The target is a bacterial protein containing a DUF433 domain. Its site combines helical surface with neighboring loops and presents a mixture of aromatic, aliphatic and charged side chains.

The target sequence is: MDWRDHIETMPDRMMGKPVLKGTRLTVEIILDWLAAGWSEADLFENYPSLTPDGLRAIYAFASEAVHDRAMAA

The starting binder is an antibody Fv: VH: QVQLQESGPGLVKPSQTLSLSCTVSGGSISARGYEWSWIRQYPGKGLEWIGYILRKDKTEYNPSLKSRITISQHTSENQFSLKLNSVTVADTAVYYCARHRLPDGPYPGFDIWGQGTMVTVSS VL: QSVLTQPPSASGSPGQSVTISCTGTSSDSGSKNYVSWYQHHPGKAPKLIISENSKRPSGVPDRFSGSKSGNTASLTVSGLQAEDEAEYYCSSYVNHLRMVFGGGTKLTVL

Here is the predicted structure of the unmutated complex.
Amino acid sequence: MDWRDHIETMPDRMMGKPVLKGTRLTVEIILDWLAAGWSEADLFENYPSLTPDGLRAIYAFASEAVHDRAMAA
Amino acid sequence: QVQLQESGPGLVKPSQTLSLSCTVSGGSISARGYEWSWIRQYPGKGLEWIGYILRKDKTEYNPSLKSRITISQHTSENQFSLKLNSVTVADTAVYYCARHRLPDGPYPGFDIWGQGTMVTVSS
Amino acid sequence: QSVLTQPPSASGSPGQSVTISCTGTSSDSGSKNYVSWYQHHPGKAPKLIISENSKRPSGVPDRFSGSKSGNTASLTVSGLQAEDEAEYYCSSYVNHLRMVFGGGTKLTVL
């Protein structure tokens, strides 16, 4: 899974936060709901823009971000 | 056109539970892309967000009120409700229900509001 | 308590412009969180007038404009009319999922 196929950053959309391509759905809000105890099924039910591949890309994005932060420290 | 209307008692005694209902007409409470919210306004003061509910009974509450709040969906009646336990005079306010469009849709915000219902907490 | 600070009042004469500020902390409203604005005439329902810092929903006159720089959002009402006399509230997400309103600004048209 290459998250770069699914996630983009646009200065004029969601104030530059990473989003699923072609949507306004931020990586951050999806991760926040998961951290609050939502299931993947709950996310799909409430967010029409979210696809299974999009969600997998969000996990891959987060994994790389964690890796990059650890290496920078 | 989607419309929201609050209903419930206008007078509640201290220590009782405030119960309000919001009826959705011209649309469905099960529609995707929305949060269904309660907001109140104290006399002579500003708006305070109480909490919201999304599909599948997912809720988020104002932390200052969380221990006393329950927001529920009643899909068969096309309604959602607020219960606020152990009320005091400080809970006297106009209570609004409102629809908030989720950020992944156009023009996020509280785009549809009820007219508000005054609730007085007094013995 | 509000984490979005607004002046309690503002005023202007008909035809003038008035700007109302809404300032959050970097951790609360954040420079990357959208702000929305609501107009509230007493006895009526509040009305969304600005979404996403600067966008007007359908039916909102173009004399209402919004902007945001850092932690401060601004609502400007140009060409003031008597009907613009109302309370104005900003709102934003806090801690990603929770909502907050500013304390409100009473706009008086002189």

Every structure and outcome here is a computed prediction, and none comes from an assay. The prefixes H: and L: mark the binder's heavy and light chains, each numbered sequentially, and unprefixed residues belong to the target. Each trial modifies the best design so far, the incumbent, and is compared with it.

Trial 1 makes the replacement L:L97M in CDR-L3, where leucine rests against Asp32 and Trp33. Predicted binding is about the same. Methionine touches the same residues, apparently offering nothing extra in this setting, and the starting design stays.

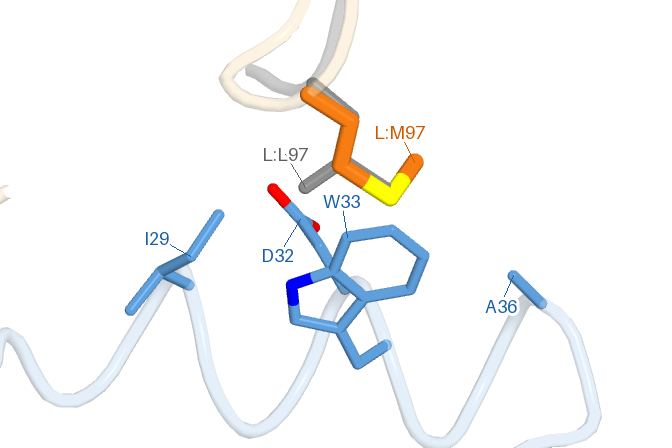
L:L97M near Ile29, Asp32, Trp33 and Ala36, with the old side chain gray, the new one orange and target residues blue. In every panel, a dashed line is a polar contact in that particular model; some don't hold up in repeat predictions, and the text doesn't count them.

Trial 2, H:L54S, replaces a CDR-H2 leucine lying against Trp33, Trp38 and Asn46. The modelled interaction gets weaker. No reliable pose emerges, so the contacts are unknown, but a small polar serine probably covers the tryptophans poorly.

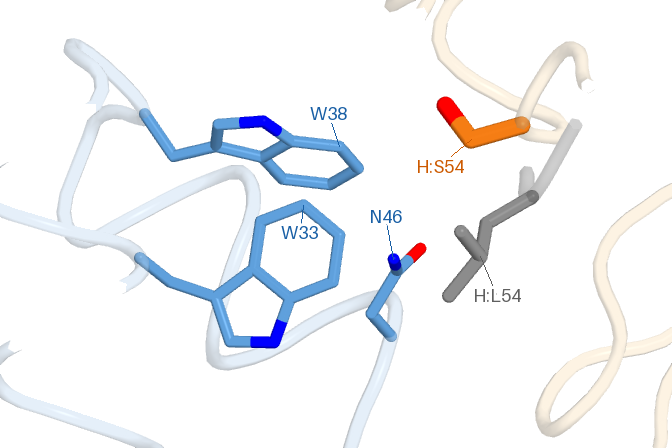
H:L54S with Trp33, Trp38 and Asn46.

In trial 3, L:Y34F removes the hydroxyl from a CDR-L1 tyrosine that packs against Met14 and Met15 and hydrogen-bonds to the Met14 backbone. Predicted binding is stronger, and this design becomes the incumbent. Phenylalanine keeps both methionine contacts without the hydrogen bond, suggesting that the ring is what matters. A hydroxyl costs energy to strip of water, and its bond may not repay that cost.

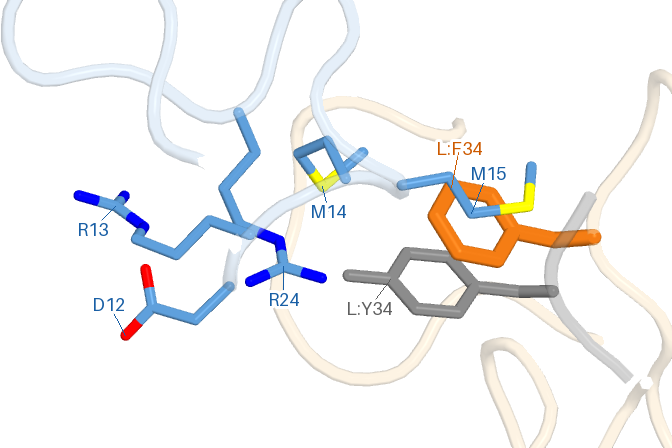
L:Y34F beside Asp12, Arg13, Met14, Met15 and Arg24.

Trial 4 tests H:R55H. This CDR-H2 arginine forms a salt bridge with Glu45, and its backbone hydrogen-bonds to Asn46. The replacement is computed to be unfavorable. The pose is too uncertain to read, though histidine, shorter and mostly neutral, is presumably a poorer partner for a carboxylate.

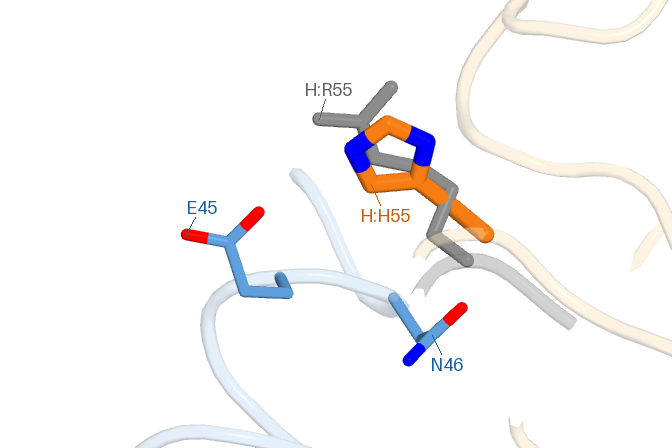
H:R55H with Glu45 and Asn46.

Trial 5, H:D104E, lengthens a CDR-H3 aspartate that touches Leu25, Tyr47 and Ser49 and hydrogen-bonds to both the side chain and backbone of Ser49. Predicted binding is weaker. Glutamate keeps those bonds but leaves Leu25, so the shorter acid seems to fit better.

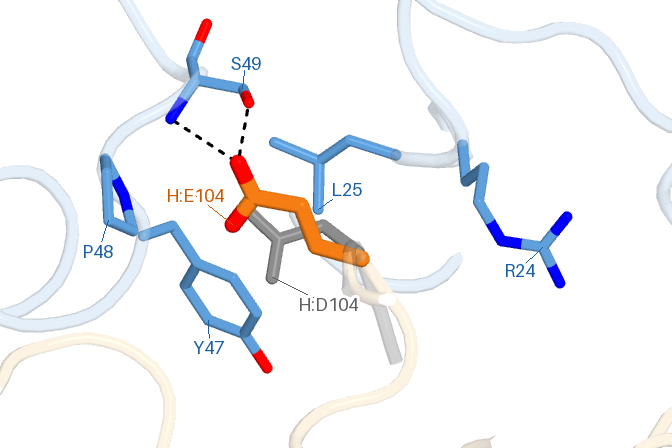
H:D104E among Arg24, Leu25, Tyr47, Pro48 and Ser49.

Trial 6 combines L:K32E, L:F34M and L:N95S. The lysine's backbone hydrogen-bonds to Lys17, the phenylalanine covers Met14 and Met15, and the asparagine grazes Asp32. The modelled interaction gets weaker. Glutamate only brushes Lys17, methionine reaches just Met14, and serine has no lasting contact. Any of these losses could contribute.

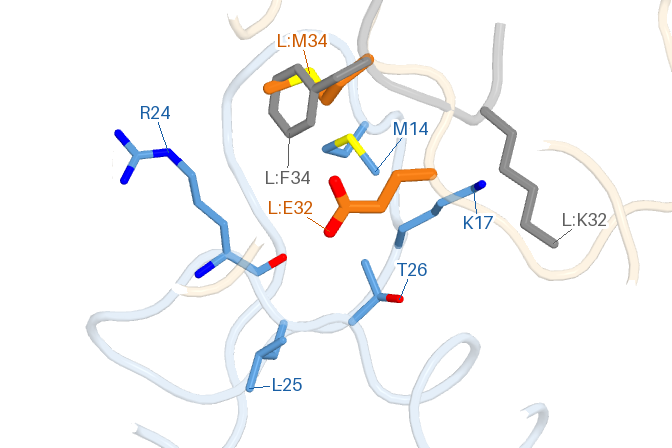
L:K32E and L:F34M near Met14, Lys17, Arg24, Leu25 and Thr26, with the old binder overlaid on the new pose.

Trial 7 brings together H:E35L, H:Y107D and L:L97M. Neither heavy-chain residue has a steady target contact, while L:Leu97 now touches Trp33 and Ala36. Predicted binding is much stronger, and all three replacements enter the incumbent. H:Leu35 meets Trp33, L:Met97 spans Ile29, Asp32, Trp33 and Ala36, and H:Asp107 stays off the target. A more complete nonpolar enclosure of Trp33 is a plausible reason, but this trial cannot divide the credit.

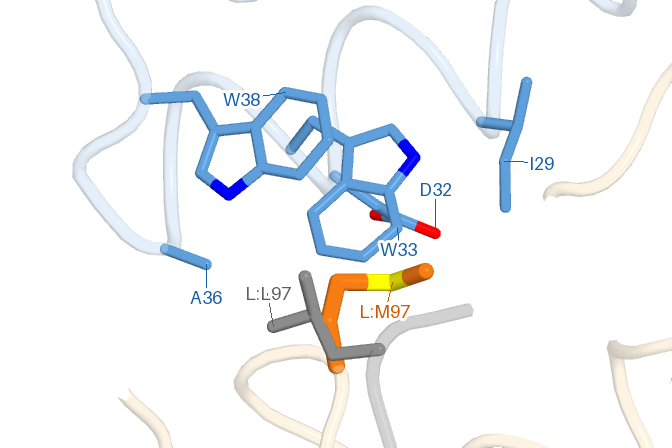
L:L97M with Ile29, Asp32, Trp33, Ala36 and Trp38.

Trial 8, H:L102M, alters a CDR-H3 leucine nestled among Trp33, Trp38, Asn46 and Tyr47. The modelled interaction gets much weaker. Methionine retains only Trp33 and Tyr47, which suggests that branched leucine fills this aromatic hollow better.

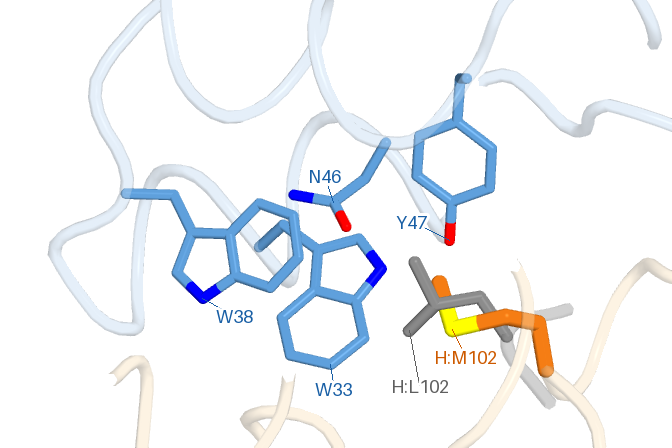
H:L102M among Trp33, Trp38, Asn46 and Tyr47.

Trial 9 makes H:L35F, H:Y52F and L:N53R. Both heavy-chain residues lie against Trp33, and the asparagine skims Met15. The set is computed to be strongly unfavorable. The new side chains keep the same partners, but H:Leu102 loses Trp33. Crowding by the larger residue at H:35 is one possibility, though no replacement is isolated.

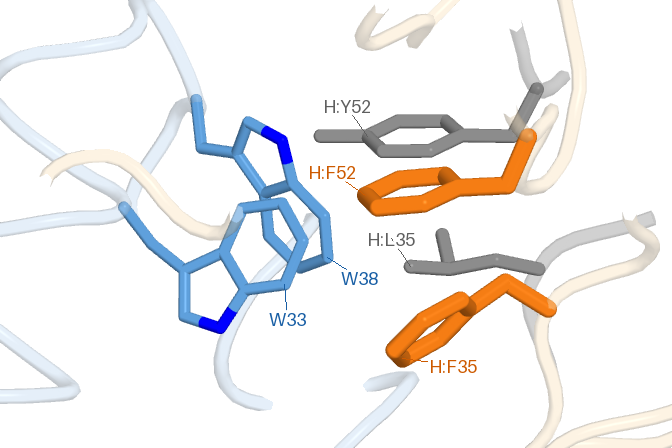
H:L35F and H:Y52F beside Trp33 and Trp38.

In trial 10, L:N33D puts a charge on a CDR-L1 residue that only grazes Met15. Predicted binding is much weaker. Aspartate brushes Met15 and Lys17 without forming a salt bridge. An unpaired charge at the interface edge may be costly, especially with the target's acidic Asp32 nearby.

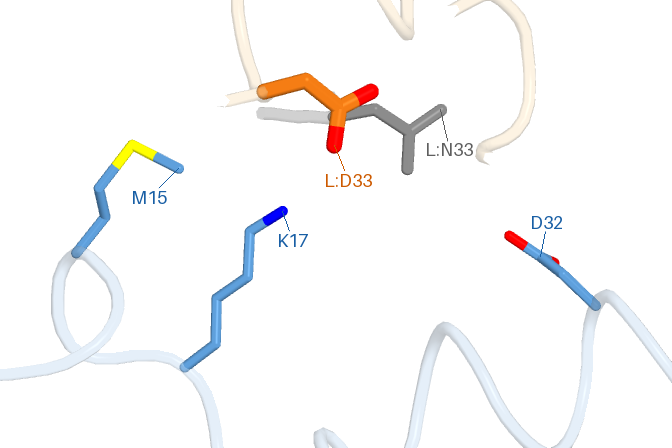
L:N33D near Met15, Lys17 and Asp32.

Trial 11, L:M97L, restores leucine where methionine covers Ile29, Asp32, Trp33 and Ala36. The modelled interaction gets much weaker. Leucine keeps all but Ala36, so methionine's reach probably matters here. Since the two were equivalent in trial 1, that advantage appears to depend on the other replacements made since.

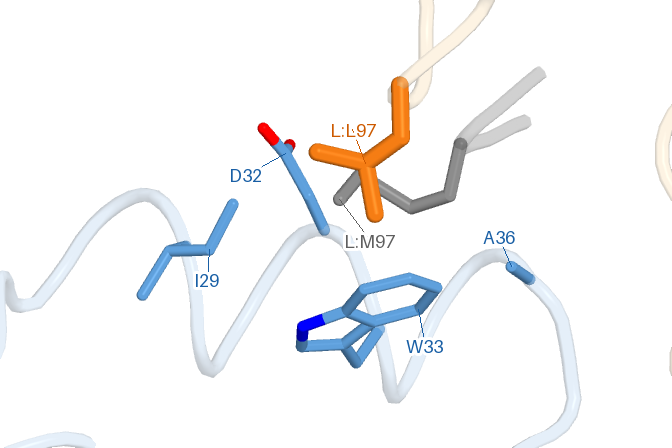
L:M97L against Ile29, Asp32, Trp33 and Ala36.

Trial 12 joins H:L54M, L:Y93M and L:M97R. The leucine touches Trp38, the tyrosine touches Trp33, and the methionine lies along the helix from Ile29 to Ala36. Predicted binding is much weaker, and the pose shifts. H:Met54 adds Trp33 and Asn46, but L:Met93 loses steady contact, L:Arg97 keeps only Trp33, and H:Leu35 leaves it. Disrupted packing around Trp33 is the likely cost of the combination.

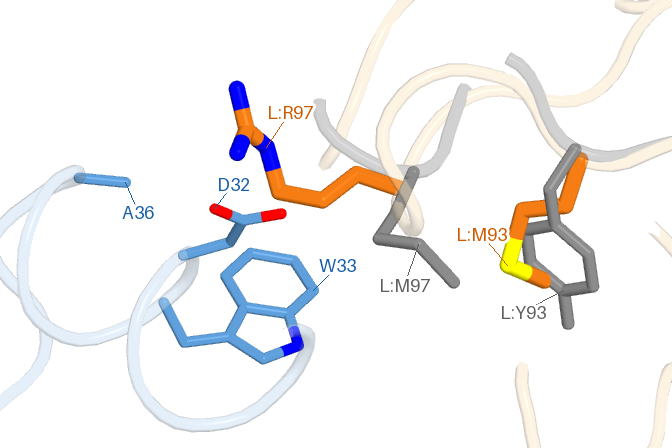
L:M97R and L:Y93M near Asp32, Trp33 and Ala36, with the old binder overlaid on the new pose.

Trial 13 tests L:F34P, where the ring now rests on Met14, Met15 and Lys17. This is computed to be strongly unfavorable. Proline reaches only Met14 and may also distort the loop. Like methionine in trial 6, it covers less of this patch than an aromatic ring does.

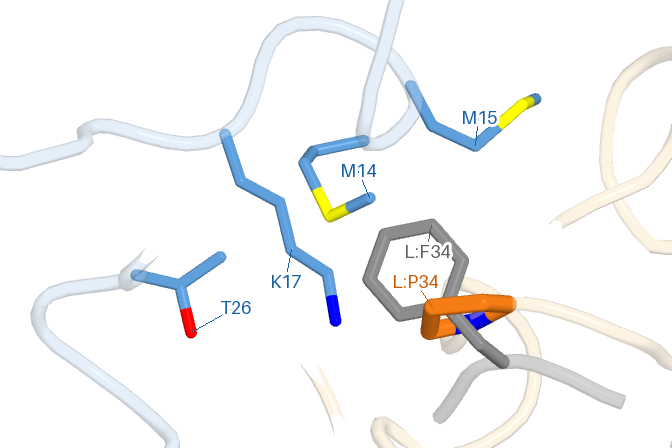
L:F34P with Met14, Met15, Lys17 and Thr26.

Trial 14 combines H:G33K, H:L102F and H:P103L. The glycine's backbone hydrogen-bonds to Asn46, the leucine occupies the aromatic hollow, and the proline touches Ile29. The modelled interaction gets much weaker. Lysine loses the hydrogen bond, while the other two keep their partners, and H:Leu35 parts from Trp33. Added bulk may strain the fit, but the individual effects cannot be separated.

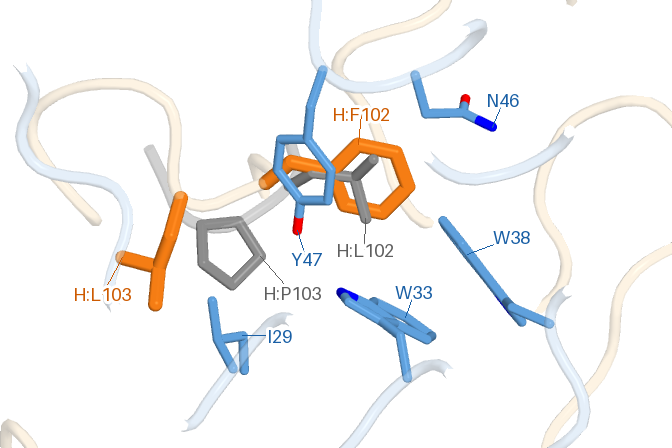
H:L102F and H:P103L among Ile29, Trp33, Trp38, Asn46 and Tyr47.

Trial 15, H:P106G, changes a CDR-H3 proline with no steady target contact. Predicted binding is stronger, giving a new incumbent. Glycine makes no contact either, and the salt bridge from L:Lys32 to Asp32 disappears. The contacts do not explain the gain, though a freer backbone might let the loop settle better.

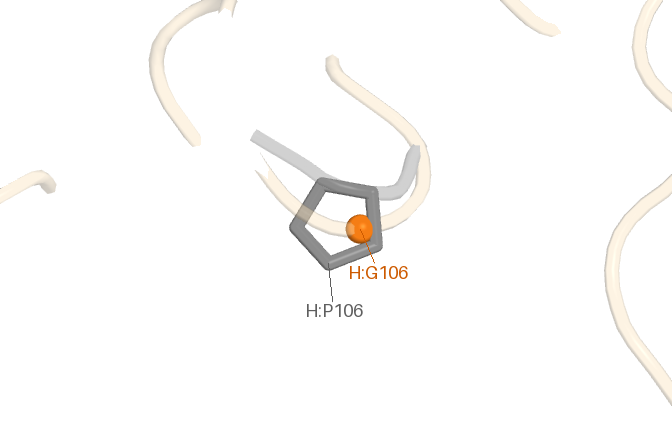
H:P106G, with no target residue close enough to be drawn.

Trial 16 makes H:H100D at another CDR-H3 position without lasting target contact. Predicted binding is much weaker. Aspartate also stays off the target, so the cause may be indirect, perhaps a charge that unsettles the loop's base.

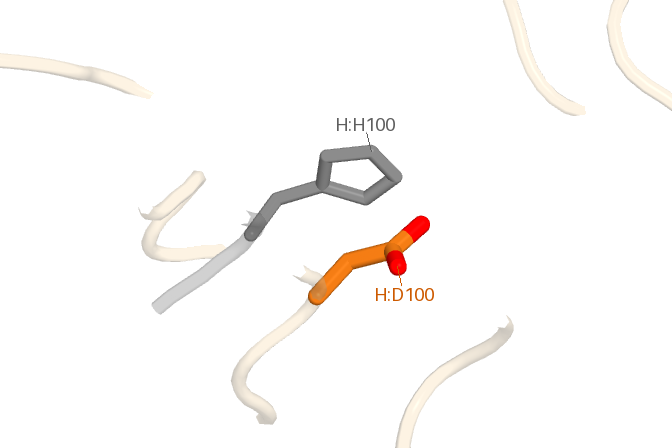
H:H100D, with no target residue near enough to show.

In trial 17, L:G30L adds a side chain to a CDR-L1 glycine that makes no steady contact. The modelled interaction gets weaker. Leucine finds no partner, leaving the result unexplained by contacts, although the loop may need glycine's backbone freedom.

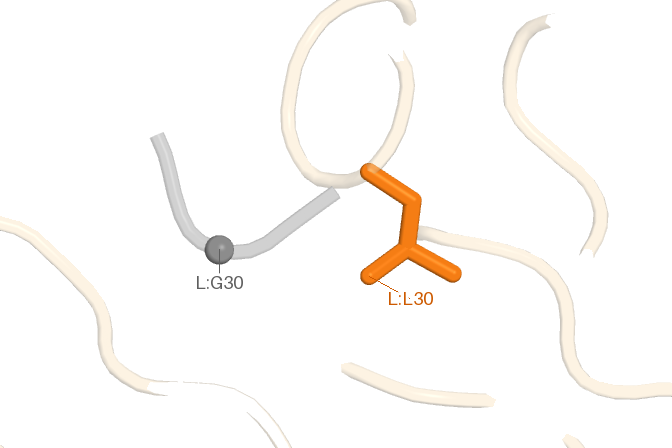
L:G30L, with the old binder overlaid on the new pose and no target residue within drawing range.

Trial 18 combines H:R32G, H:H100D and L:N95S. The arginine lies against Glu45, and the other two have no steady contact. The combination is computed to be strongly unfavorable. Glycine gives up Glu45, aspartate stays clear, and serine skims Asp32. Since H:H100D alone does great harm, the other replacements cannot be judged.

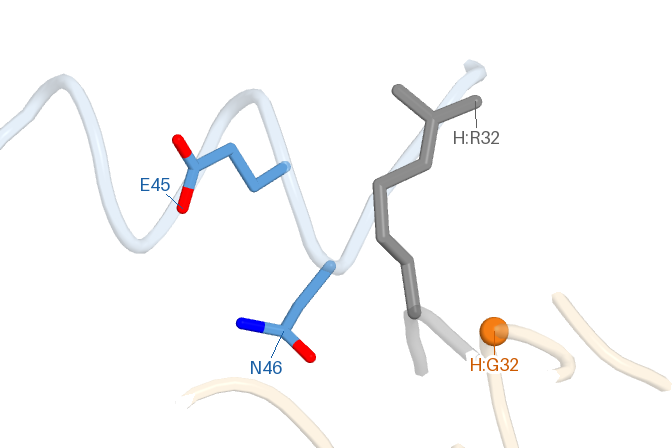
H:R32G near Glu45 and Asn46.

The best design overall comes from trial 15 and carries H:E35L, H:P106G, H:Y107D, L:Y34F and L:L97M. Its predicted binding is much stronger than the starting design's, and its interface is modelled with confidence.

Its sequence is: VH: QVQLQESGPGLVKPSQTLSLSCTVSGGSISARGYLWSWIRQYPGKGLEWIGYILRKDKTEYNPSLKSRITISQHTSENQFSLKLNSVTVADTAVYYCARHRLPDGGDPGFDIWGQGTMVTVSS VL: QSVLTQPPSASGSPGQSVTISCTGTSSDSGSKNFVSWYQHHPGKAPKLIISENSKRPSGVPDRFSGSKSGNTASLTVSGLQAEDEAEYYCSSYVNHMRMVFGGGTKLTVL

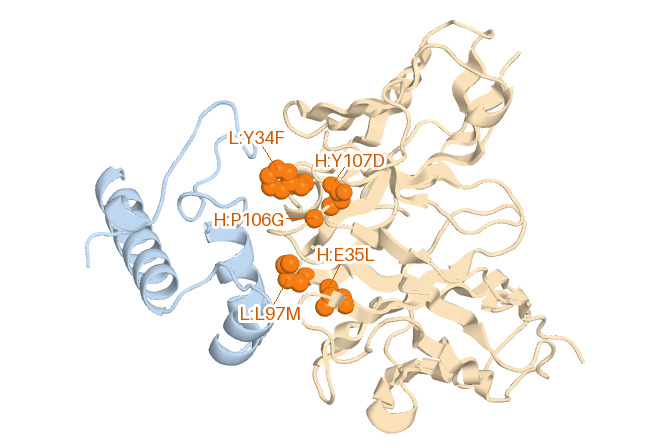
The final complex, with the target pale blue, the binder pale orange and the side chains that differ from the start as orange spheres.

The predictions favor a close nonpolar fit around Trp33 and Trp38, supplied by leucines at H:35, H:54 and H:102 and tyrosines at H:52 and L:93, although only H:54 and H:102 among these are tested singly. In this setting they prefer methionine at L:97, stretching from Ile29 to Ala36, and phenylalanine at L:34 over Met14 and Met15. Among the polar contacts, they favor a short acid at H:104 for Ser49 and arginine at H:55 facing the acidic Asp42 and Glu45. Away from the target, they favor glycine at H:106 and L:30.

They disfavor shrinking H:54 to serine, reshaping H:102, losing the ring at L:34, and placing aspartate at L:33 or H:100. An added salt bridge is no assurance of progress, since H:Arg55 gains one with Glu45 in many designs with weaker predicted binding.